# Mutating a helical minibinder against a PqqD family protein

The starting design was a helical minibinder of 92 residues, and it could not be placed on its target with any confidence. That target was a PqqD family protein from Pseudomonadota, of which the sequence here may be a single domain. All structures and outcomes below were computed rather than measured, so real binding may differ.

Target sequence: MEQLFRRSGDIFAAPLDESVLLLNAETGRYHGLNGVAARIWEMLEQPVGEAELVSGLVAEFDVTPEECRREVSAFLTHLRDRGLLSAE

Starting binder sequence: SEEERLRKILLLIVYLISALLRAAYRKGEVEKLDIDDVFARLREALAELLSEEERELLDVYFEQLREYFEGVVEFFKELQKEKEKEEKEEER

In silico complex, binder last:
Amino acid sequence: MEQLFRRSGDIFAAPLDESVLLLNAETGRYHGLNGVAARIWEMLEQPVGEAELVSGLVAEFDVTPEECRREVSAFLTHLRDRGLLSAE
Amino acid sequence: SEEERLRKILLLIVYLISALLRAAYRKGEVEKLDIDDVFARLREALAELLSEEERELLDVYFEQLREYFEGVVEFFKELQKEKEKEEKEEER
């Protein structure tokens, strides 16, 4: 059974070129995302599993699957710690 | 294009601060807002996304936007006080 990740409901996003600035309305904190981080956030528009995130990023960014899985897992943890992902 | 990007940045600032104020009002937390801290945190987050030149341009408008939103925050604080006053009267 694959865990799905989804955006928190109280996040406001304002895109700036290939980057995005997020406001977590629960914490009052801003978070700037660029590069791959911004792309991961974009993919989270719908609930998505870690495996699907890794697959999409490997296809798009020419990285090894093992490195990508580690980076995605770490980044999802950072998003959760900042209240940017909802509980699933 | 530099002018268009600056306009996007200014609109982004207005949008995000307005969203923060509305969320704080809905939660009864407007009195906890420190507009200087709000702008400082927003500037810090934008600095990671902007060039040095863009940061300098943002600073040109920073004080004007801060003064504007300081007034808006005070307005929301008054609304919050009236809402809380009405709630207390209903409990009597």

Each round mutated the best design so far, called the incumbent, and was compared with it.

## Round 1: Asp34→Asn and Arg41→Asp

Binder Asp34 lay in a loop and Arg41 in helix 2, and without a reliable pose neither had assignable contacts. With Asp34→Asn and Arg41→Asp, predicted affinity rose sharply, and the variant became the incumbent.

Asp41 packed against target Arg29 and Tyr30, forming a salt bridge with the first and a hydrogen bond to the backbone of the second. Binder Asn34 made no lasting contact. Replacing a positive charge with a negative one beside target Arg29 plausibly turned repulsion into attraction, although the two mutations were not tested separately.

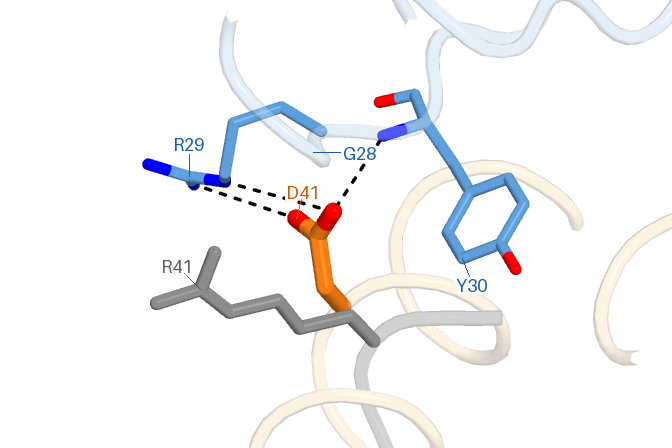
Binder Arg41→Asp, with the old side chain in gray, the new one in orange, and target Gly28, Arg29 and Tyr30 in blue. Dashes in these pictures mark polar contacts in a single prediction; the discussion ignores those that don't recur across predictions.

## Round 2: Leu20→His and Glu48→Asp

In helix 1, binder Leu20 rested on target Leu23, Gly28 and Tyr30, while binder Glu48 in helix 2 made a backbone hydrogen bond to target Asn34. The variant carrying Leu20→His and Glu48→Asp was superior by the score, and both mutations were kept.

His20 preserved the packing and added a hydrogen bond to target Tyr30, while Asp48 retained the backbone bond. Elsewhere, binder Val38 gained contact with target Tyr30, binder Leu16 lost its backbone bond to that residue, and binder Leu42 and Leu49 left target Leu21. A ring that can both pack and hydrogen-bond suits a tyrosine neighbour, which may explain the gain, but Asp48 could also have contributed.

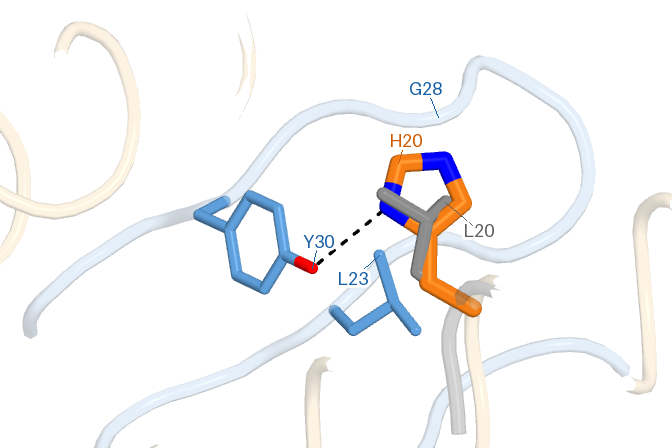
Binder Leu20→His beside target Leu23, Gly28 and Tyr30.

## Round 3: Ile17→Met

Ile17→Met altered a helix 1 residue that only grazed target Tyr30. Predicted affinity was essentially unchanged, and the incumbent stayed.

Methionine touched the tyrosine just as lightly, so its extra reach apparently found nothing useful. Binder Lys8 stopped packing against target Leu16, at no evident cost.

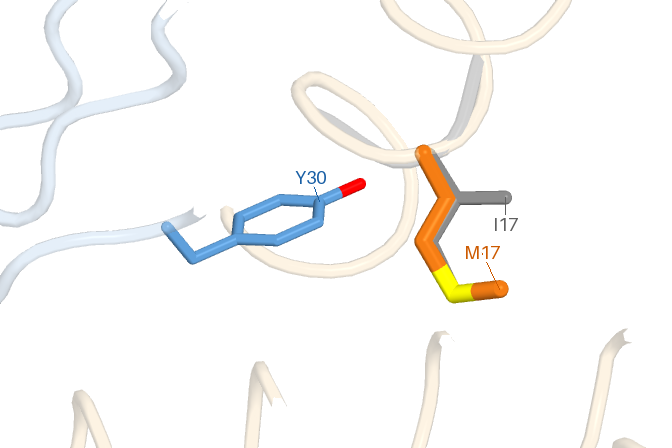
Binder Ile17→Met near target Tyr30.

## Round 4: Leu16→Ile and Ala19→Val

In helix 1, binder Leu16 lay against target Phe12, Ala14, Leu21 and Tyr30, and binder Ala19 against target Phe12. After Leu16→Ile and Ala19→Val, predicted affinity fell steeply, and the pair was discarded.

The binder no longer had a dependable placement. Both new side chains branch at the beta carbon, which puts bulk near the backbone and is less favorable in a helix. That may have disturbed a closely fitted surface, though neither mutation can be blamed alone.

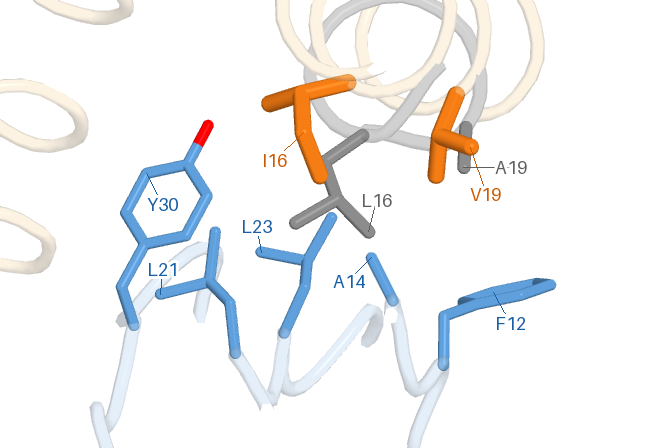
Binder Leu16→Ile and Ala19→Val with target Phe12, Ala14, Leu21, Leu23 and Tyr30.

## Round 5: Leu12→Met and Ala45→Arg

Binder Leu12 in helix 1 touched target Ala14 and Leu16, and binder Ala45 in helix 2 touched target Tyr30 and His31. Leu12→Met with Ala45→Arg proved far inferior by the score and was dropped.

Both new residues kept those contacts and reached target Leu21, and Arg45 hydrogen-bonded to the backbone of target Tyr30. However, its positive charge came close to target Arg29, against which binder Asp41 no longer packed. Among other shifts, binder Arg5 and Lys8 left target Leu16. Charge repulsion is a reasonable suspect, with methionine's share unknown. Added contacts need not make a better interface.

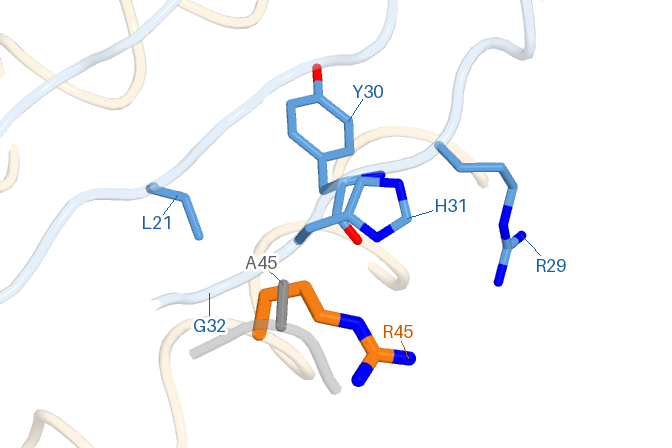
Binder Ala45→Arg among target Leu21, Arg29, Tyr30, His31 and Gly32.

## Round 6: Leu42→Glu and Leu49→Phe

Leu42→Glu and Leu49→Phe changed two helix 2 leucines, the first touching target Tyr30 and the second target Ser19, Gly32 and Asn34. Predicted affinity fell a long way, leaving the incumbent in place.

No trustworthy pose remained to inspect. Glutamate may have put a charge where it could not stay hydrated, phenylalanine may have been too bulky, or both.

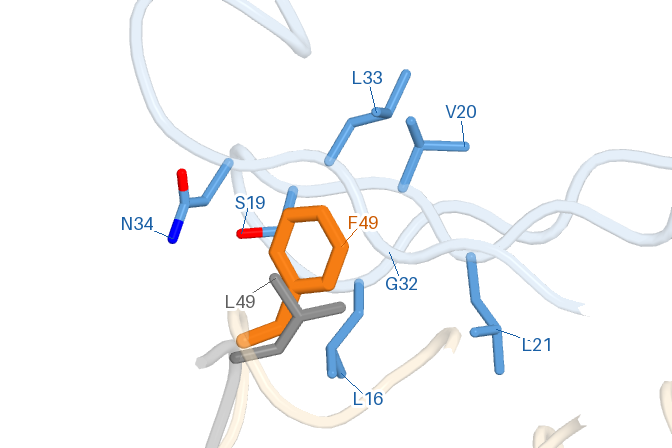
Binder Leu49→Phe, overlaid on the earlier design's pose, with nearby target residues including Ser19, Gly32 and Asn34.

## Round 7: Ala19→Leu

Ala19→Leu enlarged a helix 1 side chain that met target Phe12. By the score the variant was about level with the incumbent, and it was not adopted.

Leu19 still met target Phe12, but binder Leu16 lost contact with that ring, and binder Lys8 with target Leu16. Any benefit from the larger residue may thus have been offset. Size alone at position 19 seemed unlikely to explain round 4.

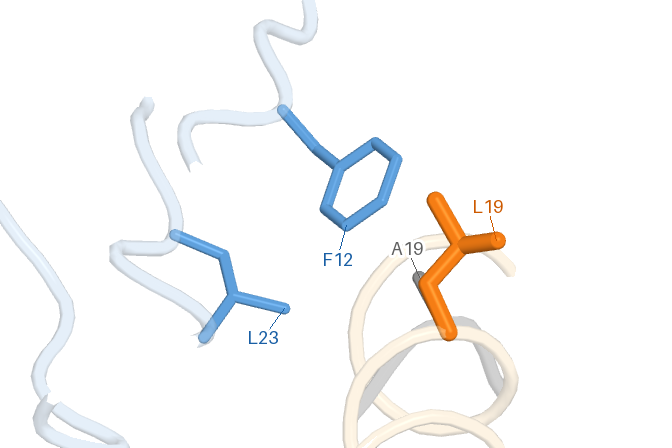
Binder Ala19→Leu next to target Phe12 and Leu23.

## Round 8: Ile9→Val and Leu50→Ala

Binder Ile9 in helix 1 packed against target Leu16, which binder Leu50 brushed from a loop. Shortening both, through Ile9→Val and Leu50→Ala, left predicted affinity about where it was, and neither was carried forward.

Val9 held its contact, Ala50 had no consistent one, and binder Lys27 lost a hydrogen bond to the backbone of target Glu26. The trimmed atoms probably contributed little.

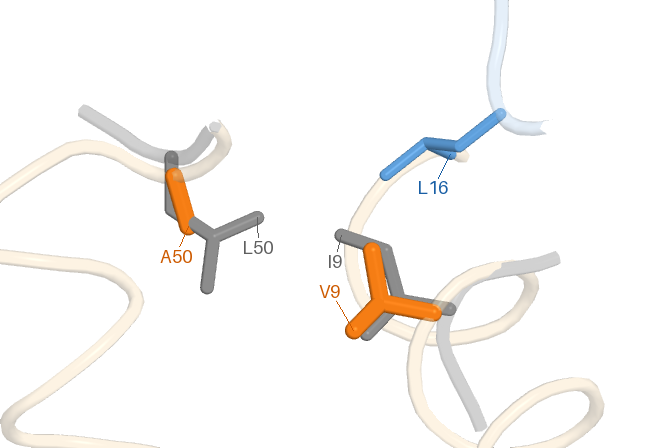
Binder Ile9→Val and Leu50→Ala around target Leu16.

## Round 9: Ile17→Val

Ile17→Val removed one carbon from the helix 1 residue that skimmed target Tyr30. Predicted affinity rose, giving a new incumbent.

Val17 itself still made only glancing contact. Elsewhere, binder Leu12 and Leu42 gained packing with target Leu21, and binder Tyr15 with target Phe12. Binder Lys8 and Leu12 left target Leu16, and binder Asp41 stopped packing against target Arg29. Since the longer methionine had made no difference, the smaller valine may have let the helices settle differently against the target, an indirect effect.

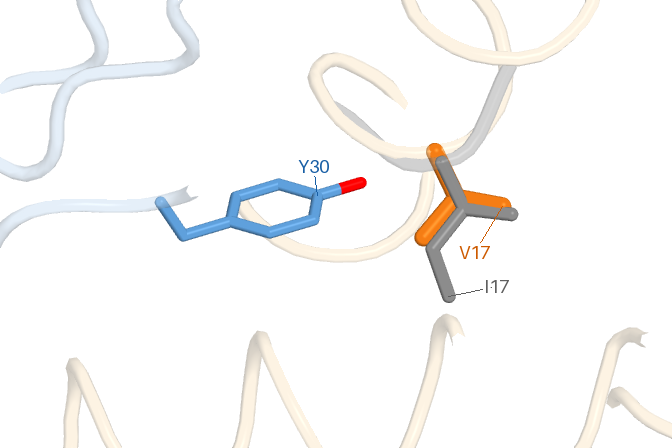
Binder Ile17→Val near target Tyr30.

## Round 10: Leu12→Phe and Ala23→Met

Along helix 1, binder Leu12 now touched target Ala14 and Leu21, and binder Ala23 touched target Ala25. The combination of Leu12→Phe and Ala23→Met was inferior by the score and was set aside.

The new phenylalanine kept target Ala14 but exchanged target Leu21 for Pro15, while Met23 added target Phe12. Losing the Leu21 contact might have mattered here, although methionine had made that contact in the unsuccessful round 5. Neither replacement at binder position 12 was tested alone, so the cause remained open.

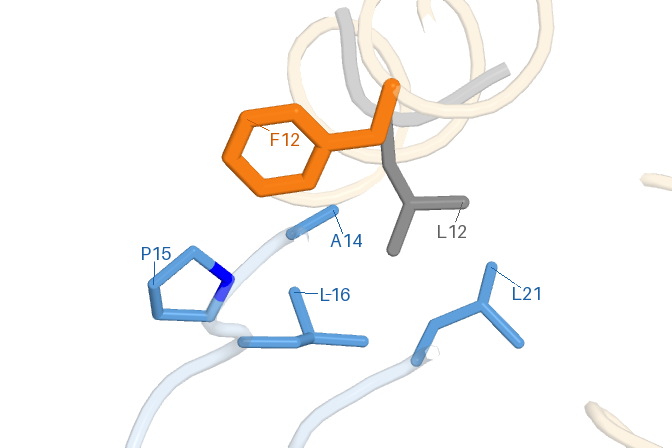
Binder Leu12→Phe with target Ala14, Pro15, Leu16 and Leu21.

## Round 11: Lys27→Arg

Binder Lys27 in helix 1 hydrogen-bonded to the backbone of target Ala25 and Glu26. Under Lys27→Arg, predicted affinity held steady, and lysine was retained.

Arginine lost the bond to target Ala25, but kept the one to Glu26 and packed against that residue. One long, positive hydrogen-bond donor seemed to serve as well as another.

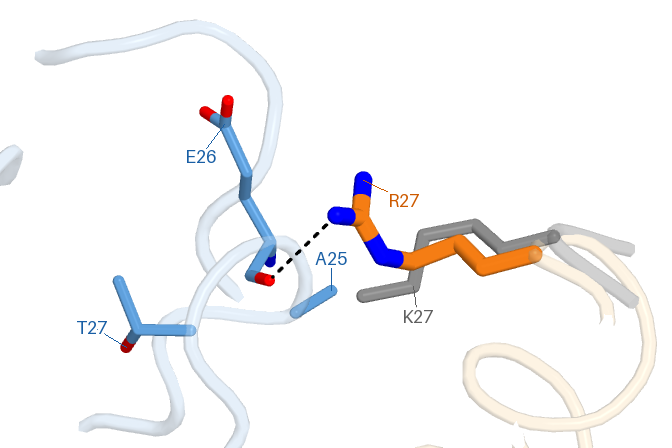
Binder Lys27→Arg beside target Ala25, Glu26 and Thr27.

## Round 12: Tyr61→Ala and Glu70→Asn

Tyr61→Ala and Glu70→Asn changed two helix 3 residues with no persistent target contact. Predicted affinity fell, and the mutations were rejected.

The replacements did not engage the target either, yet binder Lys8 lost its salt bridge to target Asp17, and binder Asp41 its packing with target Tyr30. Contacts at the mutated sites did not explain the result. Removing a large aromatic side chain, or introducing a poor helix former, may have unsettled the binder's own fold.

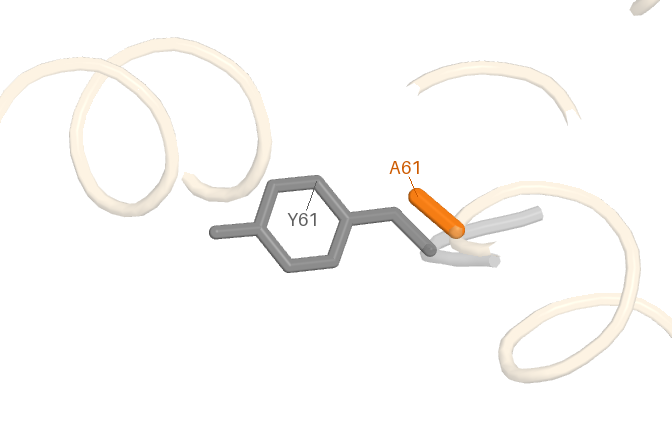
Binder Tyr61→Ala, with no target residue near enough to be drawn.

## Round 13: Arg26→Leu and Lys27→Asp

In helix 1, binder Arg26 had no regular target partner, while Lys27 bonded to the backbone of target Ala25 and Glu26. Arg26→Leu with Lys27→Asp roughly tied by the score, so the incumbent stood.

Leu26 found no partner either, Asp27 merely brushed target Ala25, and binder Tyr15 left target Phe12. Together with round 11, this suggested that the hydrogen bonds to this target loop were dispensable.

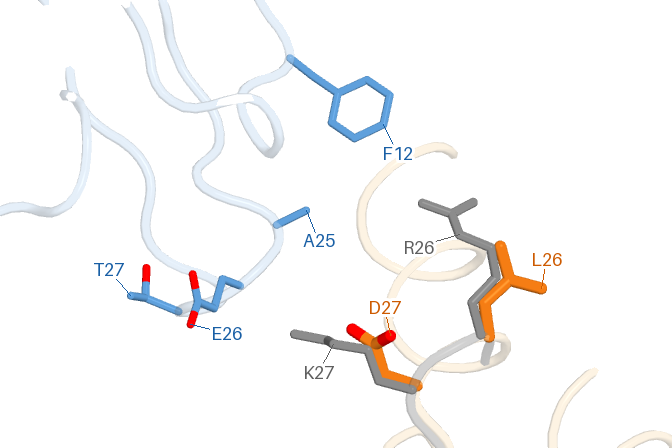
Binder Arg26→Leu and Lys27→Asp with target Phe12, Ala25, Glu26 and Thr27.

## Round 14: Val38→Thr and Asp41→Asn

Binder Val38 and Asp41, in helix 2, both lay against target Tyr30, and Asp41 also formed the salt bridge to target Arg29. Val38→Thr and Asp41→Asn brought a fall in predicted affinity and were not kept.

Thr38 still touched the tyrosine. Asn41 packed against target Arg29 and Tyr30 and bonded to the latter's backbone, but a neutral amide cannot form a salt bridge. As in round 1, a negative charge at position 41 appeared useful, although threonine's polarity or the accompanying shifts in helix 1 contacts could also have been responsible.

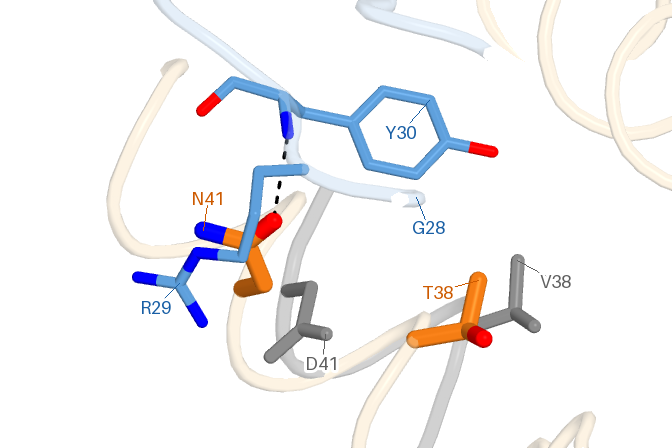
Binder Val38→Thr and Asp41→Asn beside target Gly28, Arg29 and Tyr30.

## Round 15: Ala19→Glu and Leu46→Lys

Binder Ala19 in helix 1 contacted target Phe12, and binder Leu46 in helix 2 contacted target Leu21. With Ala19→Glu and Leu46→Lys, the design was greatly inferior by the score and was abandoned.

Its position on the target became uncertain. Both mutations put charges where nonpolar surfaces had met, so the cost of stripping water from either one was a likely cause.

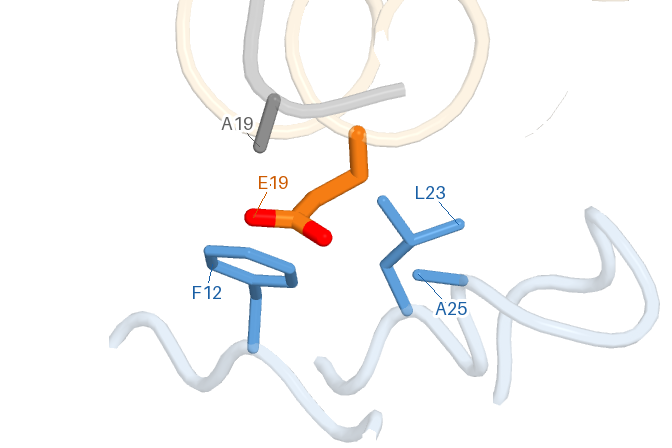
Binder Ala19→Glu, superimposed on the earlier design's pose, with target Phe12, Leu23 and Ala25.

## Round 16: Leu49→Ser

Leu49→Ser replaced the helix 2 leucine that covered target Ser19, Gly32 and Asn34. Predicted affinity fell, and the incumbent remained.

Serine hydrogen-bonded to target Ser19 but gave up the leucine's packing. Binder Asp41 gained contacts, whereas binder Arg5, Lys8 and Leu42 lost theirs with target Leu16, Asp17 and Leu21, respectively. This single mutation suggested that a small polar residue could not replace the leucine's nonpolar bulk, even with a new hydrogen bond. Round 6 had offered no support for going larger.

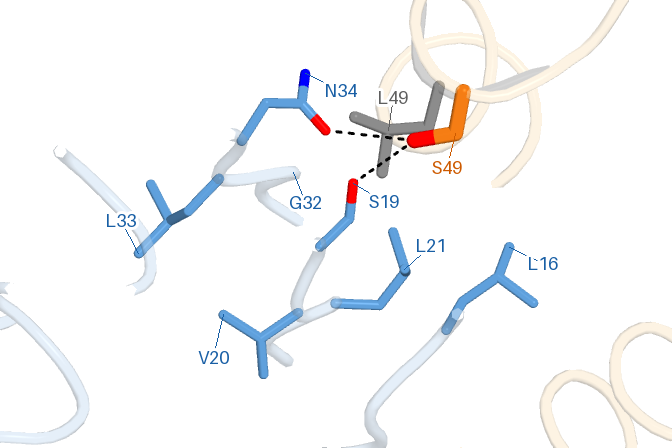
Binder Leu49→Ser with surrounding target residues including Ser19, Gly32 and Asn34.

## The resulting design

The best design was that of round 9, carrying Ile17→Val, Leu20→His, Asp34→Asn, Arg41→Asp and Glu48→Asp. It was far superior to the start by the score, and its interface was predicted with confidence.

Final binder sequence: SEEERLRKILLLIVYLVSAHLRAAYRKGEVEKLNIDDVFADLREALADLLSEEERELLDVYFEQLREYFEGVVEFFKELQKEKEKEEKEEER

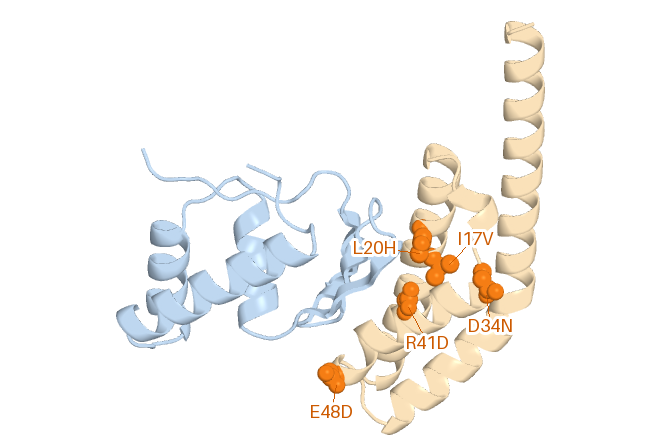
The whole final complex, with the target in pale blue, the binder in pale orange and the side chains that differ from the start as orange spheres.

## What this target wants from a binder

The predictions favored two helices laid across the target's strands, covering a largely nonpolar patch formed by target Phe12, Ala14, Leu21 and Tyr30. Binder leucines 12, 16, 42 and 46 supplied much of that cover, joined by Tyr15, Val38 and a small Ala45. Binder position 19 accepted alanine or leucine. Single mutations supported leucine over serine at position 49, and valine over isoleucine or methionine at position 17.

Around this patch, the favored designs had matched polar partners: binder Asp41 opposite target Arg29, and binder His20 hydrogen-bonded to target Tyr30, both supported only by paired mutations. Binder Arg5 and Lys8 formed salt bridges with target Asp17 but were never varied, while binder positions 26 and 27 were tolerant.

The predictions disfavored variants with positive charge near target Arg29, charges at binder positions 19, 42 and 46, beta-branched residues at 16 and 19 together, or the combined replacement of Tyr61 and Glu70 away from the interface. Each of these warnings came from double mutations, so it applies most firmly to the combinations tested.